User: The target is a DUF3562 domain-containing protein from Mycobacteriaceae.

Target sequence (residues unprefixed): MPPRAGISEQTRIAEIERRLMEQFPGISIEVLDAAVREHHSRFQASPIRDFIPLLVEKRVRQELAEASLSHPVA

Starting antibody Fv (chains H: and L:, each numbered sequentially): VH: QVQLVQSGAEVKKPGSSVKVSCKASGYDFLLGEYSWVRQAPGQGLEYLGYIDPFDGNTNYNEKFKGRVTITADKSTSTAYMELSSLRSEDTAVYYCARDLYLAYLNIYEYVWGQGTMVTVSS VL: DVVMTQSPLSLPVTLGQPASISCRSSQSLVSDYGLTYLNWFQQRPGQSPRRLIYKVSNRDSGVPDRFSGSGSGTDFTLKISRVEAEDVGVYYCMQDNQIPWTFGQGTKLEIK

The two are predicted to dock like this:
């Protein structure tokens, strides 16, 4: 079976962003995109890249869970 | 209120090791990155490395590679730094610091522990 | 390693007058997404450091508005519009763009 080709780290990050938007309806797309970019940027010096999209997703999901618990309705 | 409480001062002989603890309170331990920075008497700040307790990822200053080990214990909300093969030039105050960057929540906090004096003398 | 160079290293200032500290990095501190990871820390005598500024110009919580940061790329400045007695201490710039994270040498601010 040939190795899977063509999926870039940036493509995987874009897929994660879409998935988060679907799972958390009503979130600010602009704020989510900025958060994903900042978390991804924090890994830019990491030499091992295979799990970085997964780590970014986990971090942002943690923030979304915290926002859900601590965000009062105005 | 996040507090980082470090273990007490240590006096060590050259060639030995020291392990400094940094206990976090007031916040979820997994949400921050924990860094270790040292300051020799009368000198500036020098970065040793960090750990992300969320996934265990570490990065070290190459200057200390092979002598420094940074770990985290989720069950006690405590980060550790161990420096081996101690030399007199390792005499310094060792600080832990927590970098909390929750970009979605727009929360950015940076908190330092009180410091731990490590004296290496023969 | 990214070298961070501060100027001046010693800064005597008259109470109530402005102060300015320069920090230069040996390479760009701009990430792949255009974020600039330059921080300023204050260490008062006998205390742990405290972050004043993150990402060039954002004041940390509780930092007075007389502190401001500016700059881009490799050249950065911390300004204190009116120096107060409590501002005595050593100021460090620090980059967290590339491992290892590095500090400037420090600028000792004193009241003359």
């Amino acid at each position: 079976m040939p190795p899977r080709a063509g999926i870039s780290e940036q493509t995987r990050i874009a897929e994660i962003e879409r998935r988060l938007m679907e799972q958390f309806p009503g979130i600010s797309i602009e704020v989510l995109d900025a958060a994903v970019r900042e978390h991804h940027s924090r890994f830019q010096a990491s030499p091992i890249r295979d799990f970085i999209p997964l780590l970014v997703e986990k971090r942002v999901r943690q923030e979304l869970a915290e926002a859900s618990l601590s965000h009062p309705v105005a | 209120q996040v507090q980082l409480v470090q273990s007490g001062a240590e006096v060590k002989k050259p060639g030995s090791s020291v392990k400094v603890s940094c206990k976090a309170s007031g916040y979820d331990f997994l949400l921050g990155e924990y860094s270790w920075v040292r300051q020799a008497p009368g000198q500036g700040l020098e970065y040793l490395g960090y750990i992300d307790p969320f996934d265990g990822n570490t990065n070290y200053n190459e200057k200390f590679k092979g002598r420094v080990t940074i770990t985290a214990d989720k069950s006690t909300s405590t980060a550790y730094m161990e420096l081996s093969s101690l030399r007199s030039e390792d005499t310094a105050v060792y600080y832990c610091a927590r970098d909390l960057y929750l970009a979605y929540l727009n929360i950015y906090e940076y908190v330092w522990g009180q410091g731990t004096m490590v004296t290496v003398s023969s | 390693d990214v070298v961070m160079t501060q100027s001046p290293l010693s800064l005597p200032v008259t109470l109530g007058q402005p102060a300015s500290i320069s920090c230069r990095s040996s390479q760009s501190l701009v990430s792949d997404y255009g974020l600039t990871y330059l921080n300023w820390f204050q260490q008062r005598p006998g205390q742990s450091p405290r972050r004043l500024i993150y990402k060039v110009s954002n004041r940390d919580s509780g930092v007075p508005d007389r502190f401001s940061g500016s700059g881009s790329g490799t050249d950065f400045t911390l300004k204190i519009s009116r120096v107060e007695a409590e501002d005595v201490g050593v100021y460090y710039c620090m980059q967290d763009n590339q491992i290892p994270w590095t500090f400037g040498q420090g600028t000792k601010l004193e009241i003359k």

All structures and binding outcomes here are computed predictions, not measurements.

Is H:Y101D + L:Y33E predicted to let the binder engage the target more strongly?

Reply: No, less strongly. In the starting design, H:Y101 rests against H39 and R42, while L:Y33 lies along R37, H40 and S41 and hydrogen-bonds to H40. The mutant has no reliable modeled pose. Small acidic side chains probably cannot replace those broad rings, though neither mutation is tested alone.

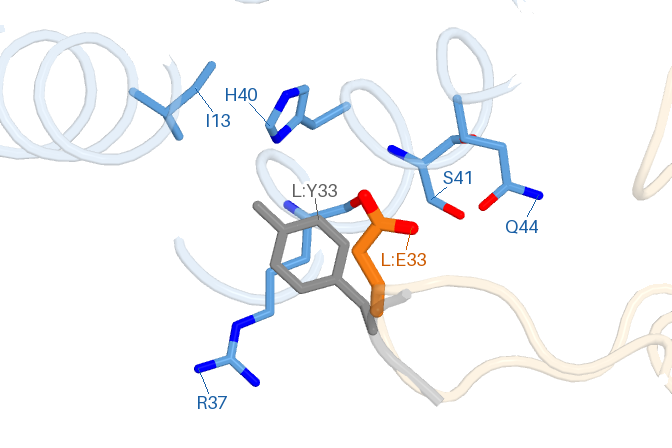
L:Y33E overlaid on the earlier pose near R37, H40 and S41, with the old side chain gray, the new one orange and target residues blue. Only one of the repeated predictions is pictured each time, with dashes for its possible hydrogen bonds; the description keeps to bonds found in a majority of the models.

User: What's the binding verdict on H:D52N?

Reply: Unfavorable: weaker predicted binding. H:D52 forms a salt bridge with R59. Asparagine has a similar shape but no charge, and the mutant cannot be placed confidently, suggesting that the starting design relies on this attraction.

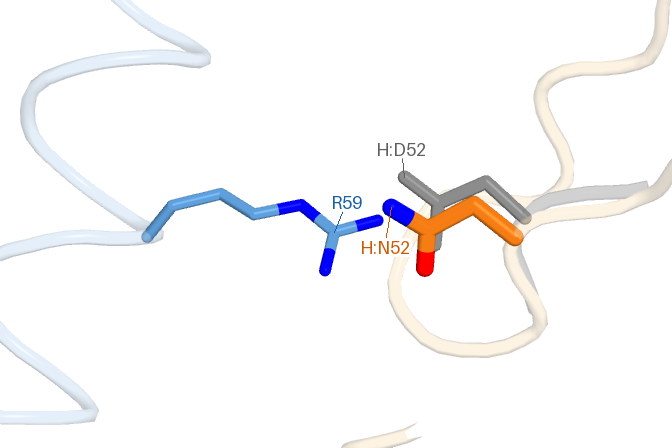
H:D52N overlaid on the earlier pose beside R59.

User: Does H:Y101R + H:L102Y bind more tightly than the running best in the predictions?

Reply: No, less tightly. H:Y101 normally meets H39 and R42, and H:L102 meets E63. Arginine may be repelled by R42, but with two mutations and an uncertain pose, the cause stays open.

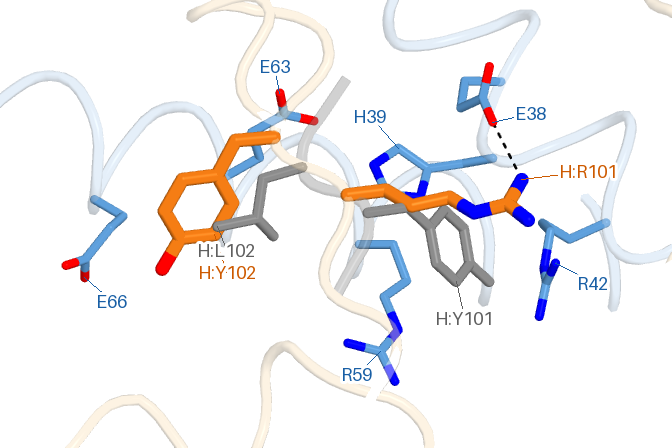
H:Y101R + H:L102Y with H39, R42, E63 and E66.

User: Should H:L31N + H:L102Y strengthen the modeled binding?

Reply: No, it stays about as strong, so the start remains the running best. H:L31 contacts Q62, whereas asparagine only grazes E66. H:Y102 keeps the E63 contact and adds a hydrogen bond to E66. Elsewhere, H:D55 gains a salt bridge to R59 while H:E33 loses one to R42. Gains and losses plausibly cancel.

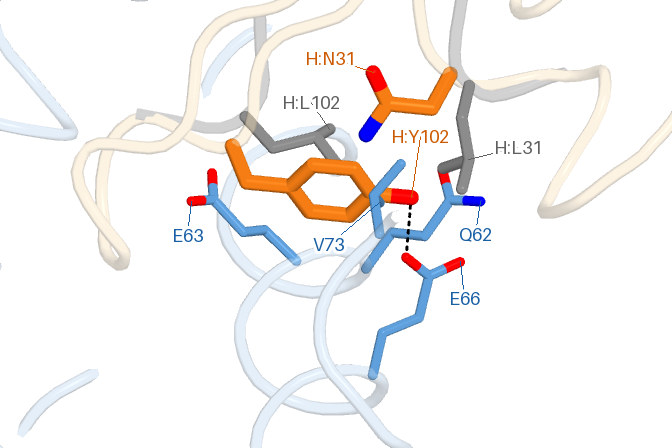
H:L31N + H:L102Y with Q62, E63 and E66.

User: What's the verdict on H:D99G + L:Y33T?

Reply: Unfavorable: binding is expected to weaken. Glycine removes the charge that pairs H:D99 with R42, and threonine is probably too short to cover R37, H40 and S41 as L:Y33 does. Either loss could matter, and no dependable pose emerges to separate them.

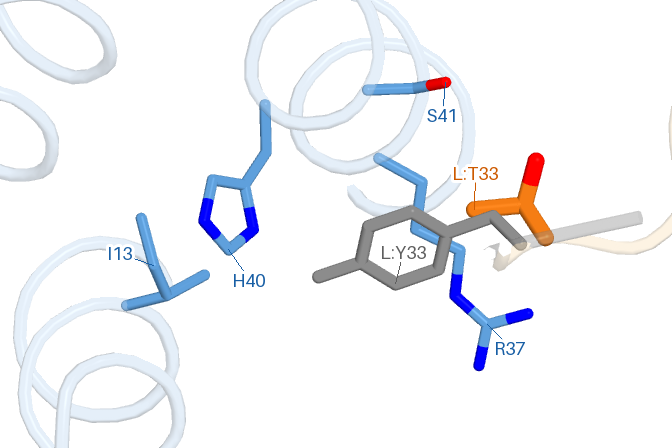
L:Y33T overlaid on the earlier pose near R37, H40 and S41.

User: Is H:Y104F + L:Y33D predicted to bind more tightly than the running best?

Reply: No, less tightly. H:Y104 sits on a largely nonpolar patch that includes I27, V31, L32 and L64. Phenylalanine keeps that ring, while aspartate discards the one L:Y33 lays against H40. The light-chain mutation seems the likelier cause, but it is not isolated and the new contacts are uncertain.

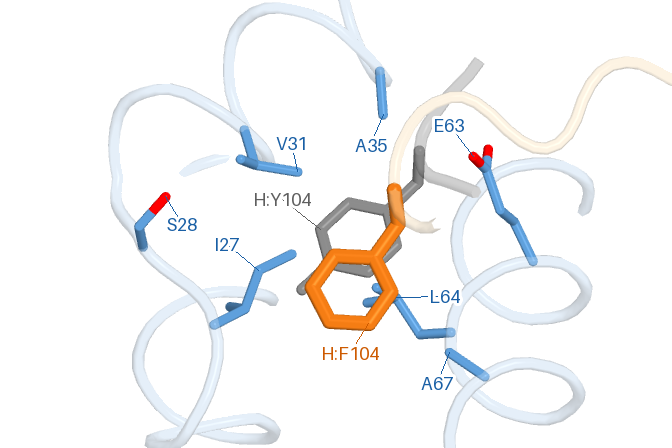
H:Y104F with I27, V31, E63 and L64.

User: Will L:Y33E + L:K55Y engage the target more strongly?

Reply: No, the prediction is weaker binding, without a trustworthy pose. The mutant gives up both the L:Y33 ring at H40 and the positive charge that pairs L:K55 with E38. Neither replacement is likely to reproduce those interactions.

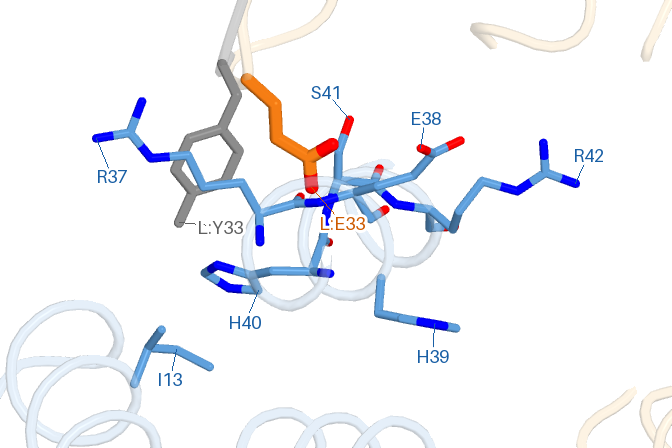
L:Y33E overlaid on the earlier pose near R37, E38, H40 and S41.

User: What's the binding verdict on H:L102P?

Reply: Unfavorable: weaker computed binding. Leucine leans on E63, and the proline mutant has no clear placement. Proline restricts the backbone and may distort CDR-H3, where neighboring H:A103 and H:Y104 make backbone hydrogen bonds to E63.

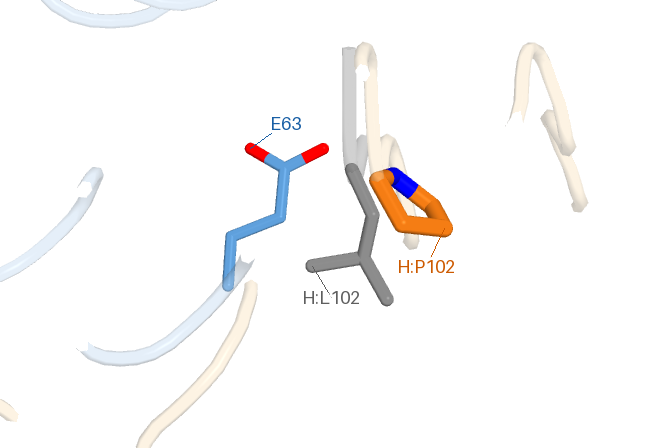
H:L102P beside E63.

User: Does the H:A103V mutant bind more tightly than the running best?

Reply: Yes, it is predicted to, and it becomes the running best. Valine retains alanine's contacts with A35 and E38 and its backbone hydrogen bond to E63, and also reaches A34. Its extra methyl groups probably fill space against the helix, outweighing losses elsewhere that include the H:E33 salt bridge to R42.

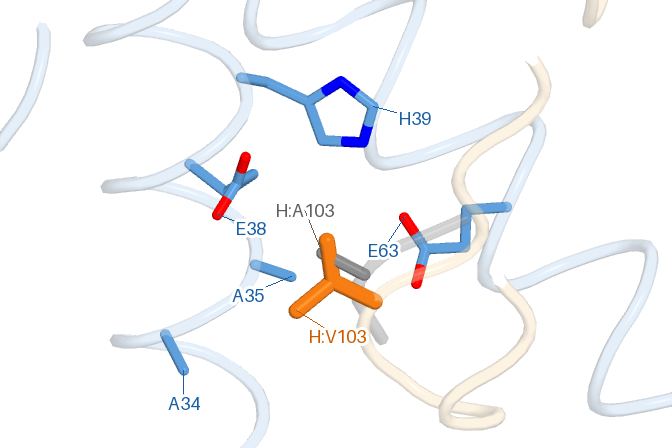
H:A103V with A34, A35, E38 and E63.

User: Is adding H:Y104V expected to strengthen engagement?

Reply: Yes, and it is carried forward. Valine gives up tyrosine's contacts with I27 and A67 but keeps V31, E63 and L64, along with the backbone hydrogen bond to E63. The contacts alone do not explain the gain; a compact nonpolar side chain may simply fit this patch more comfortably.

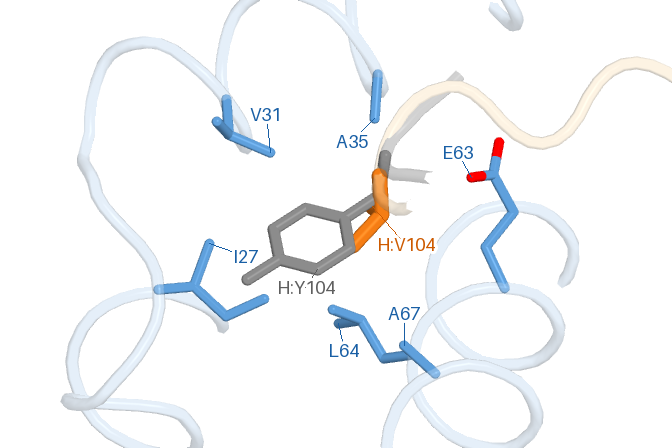
H:Y104V with I27, V31, E63, L64 and A67.

User: What's the verdict on H:L105E?

Reply: Unfavorable: weaker predicted binding, so leucine stays. Both side chains touch A67, leaving no lost contact to blame. Glutamate may suffer from bringing negative charge close to E63 and E66.

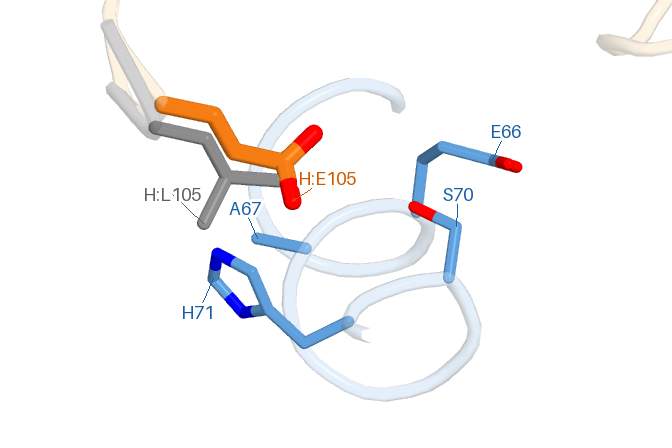
H:L105E with E66, A67, S70 and H71.

User: Does H:D52N + L:N97L bind more tightly than the running best?

Reply: Yes, more tightly in the predictions, and both mutations are kept. H:N52 rests against R59 without the former salt bridge, while H:E33 now forms one with R59. L:L97 trades a hydrogen bond to Q44 for packing against it. H:V104 also reaches I27, though L:Y37 loses its hydrogen bond to S41.

H:D52N alone is unfavorable in the starting design, so context seems to matter. H:E33 may compensate for the missing charge, or L:N97L may outweigh a remaining cost.

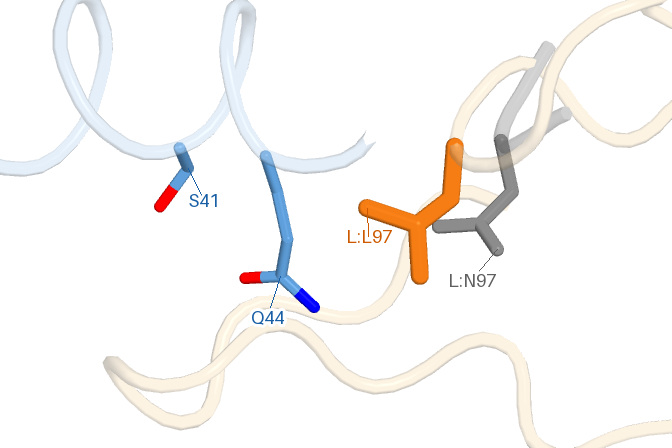
L:N97L with S41 and Q44.

User: Will H:L30T + H:N57V let the binder engage more strongly?

Reply: Yes, modeled binding strengthens, making this the running best. H:T30 keeps leucine's backbone hydrogen bond to Q62 and adds one through its hydroxyl. H:N57 only brushes F43 and R59, whereas valine settles against the target's nonpolar L55. H:E33 regains its salt bridge to R42, while L:I99 leaves A45. Both mutations look chemically suitable, but neither can take sole credit.

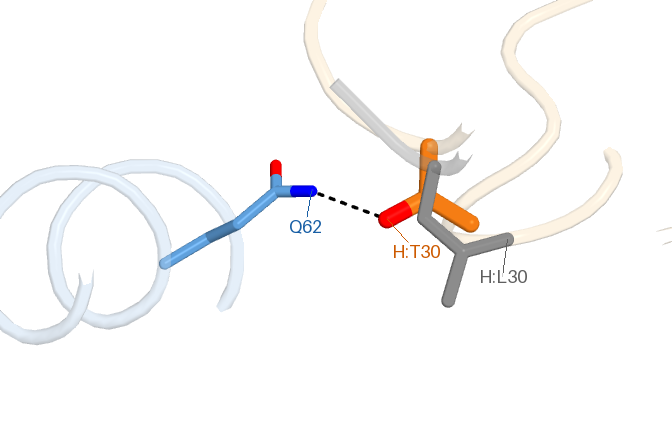
H:L30T beside Q62.

User: What's the binding verdict on H:F54G + L:Y37L?

Reply: Unfavorable: weaker predicted binding. H:F54 covers K58, R59 and Q62, while glycine offers backbone hydrogen bonds to K58 and Q62. L:Y37 hydrogen-bonds to E38 and lies against S41 and R42, but leucine scarcely reaches S41. H:T30 also loses its bonds to Q62. The new contacts apparently cannot make up for removing both rings.

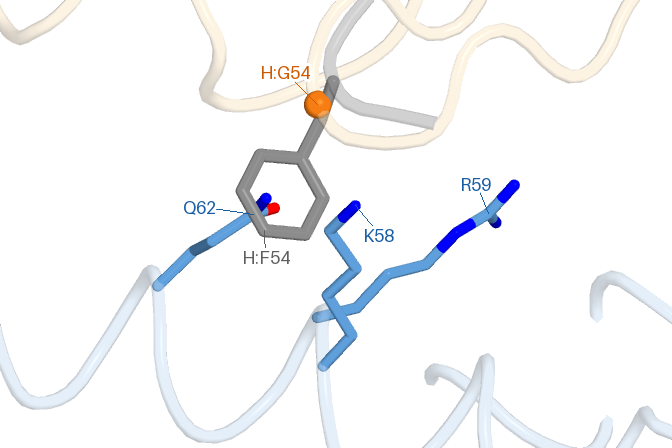
H:F54G with K58, R59 and Q62.

User: Is the L:D32S mutant expected to bind more tightly than the running best?

Reply: No, about as tightly, so aspartate stays. Both residues hydrogen-bond to Q44 through the backbone, which probably makes the side chain less important.

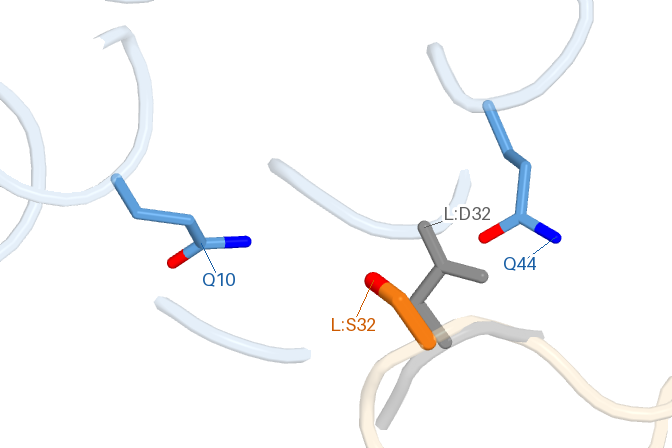
L:D32S with Q10 and Q44.

User: Which design ranks best overall?

Reply: The one carrying H:L30T + H:D52N + H:N57V + H:A103V + H:Y104V + L:N97L. Its predicted binding is far better than the start's, and its interface is modeled with confidence.

Its sequence: VH: QVQLVQSGAEVKKPGSSVKVSCKASGYDFTLGEYSWVRQAPGQGLEYLGYINPFDGVTNYNEKFKGRVTITADKSTSTAYMELSSLRSEDTAVYYCARDLYLVVLNIYEYVWGQGTMVTVSS VL: DVVMTQSPLSLPVTLGQPASISCRSSQSLVSDYGLTYLNWFQQRPGQSPRRLIYKVSNRDSGVPDRFSGSGSGTDFTLKISRVEAEDVGVYYCMQDLQIPWTFGQGTKLEIK

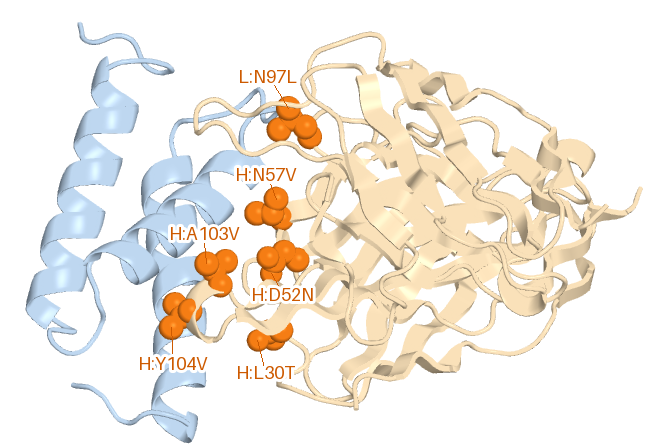
The final complex, with the target pale blue, the binder pale orange and side chains that differ from the start as orange spheres.

User: What does this target want from a binder?

Reply: The predictions favor compact nonpolar side chains in CDR-H3: H:V103 against A34 and A35, and H:V104 against I27, V31 and L64, both with backbone hydrogen bonds to E63. These have the clearest support, since each comes from a single mutation. Paired mutations support a small hydroxyl at H:T30 for Q62, and nonpolar side chains at H:V57 and L:L97 for the target's L55 and Q44.

The favored interface also matches the target's charges, with H:E33 and H:D99 at R42, H:E33 and H:D55 at R59, and L:K55 at E38. Neutral H:N52 appears acceptable when R59 has other acidic partners.

The predictions argue for keeping the rings of H:F54, H:Y101, L:Y33 and L:Y37, although each is replaced only alongside another mutation. They disfavor proline in place of H:L102 and glutamate in place of H:L105, near the target's acidic E63 and E66.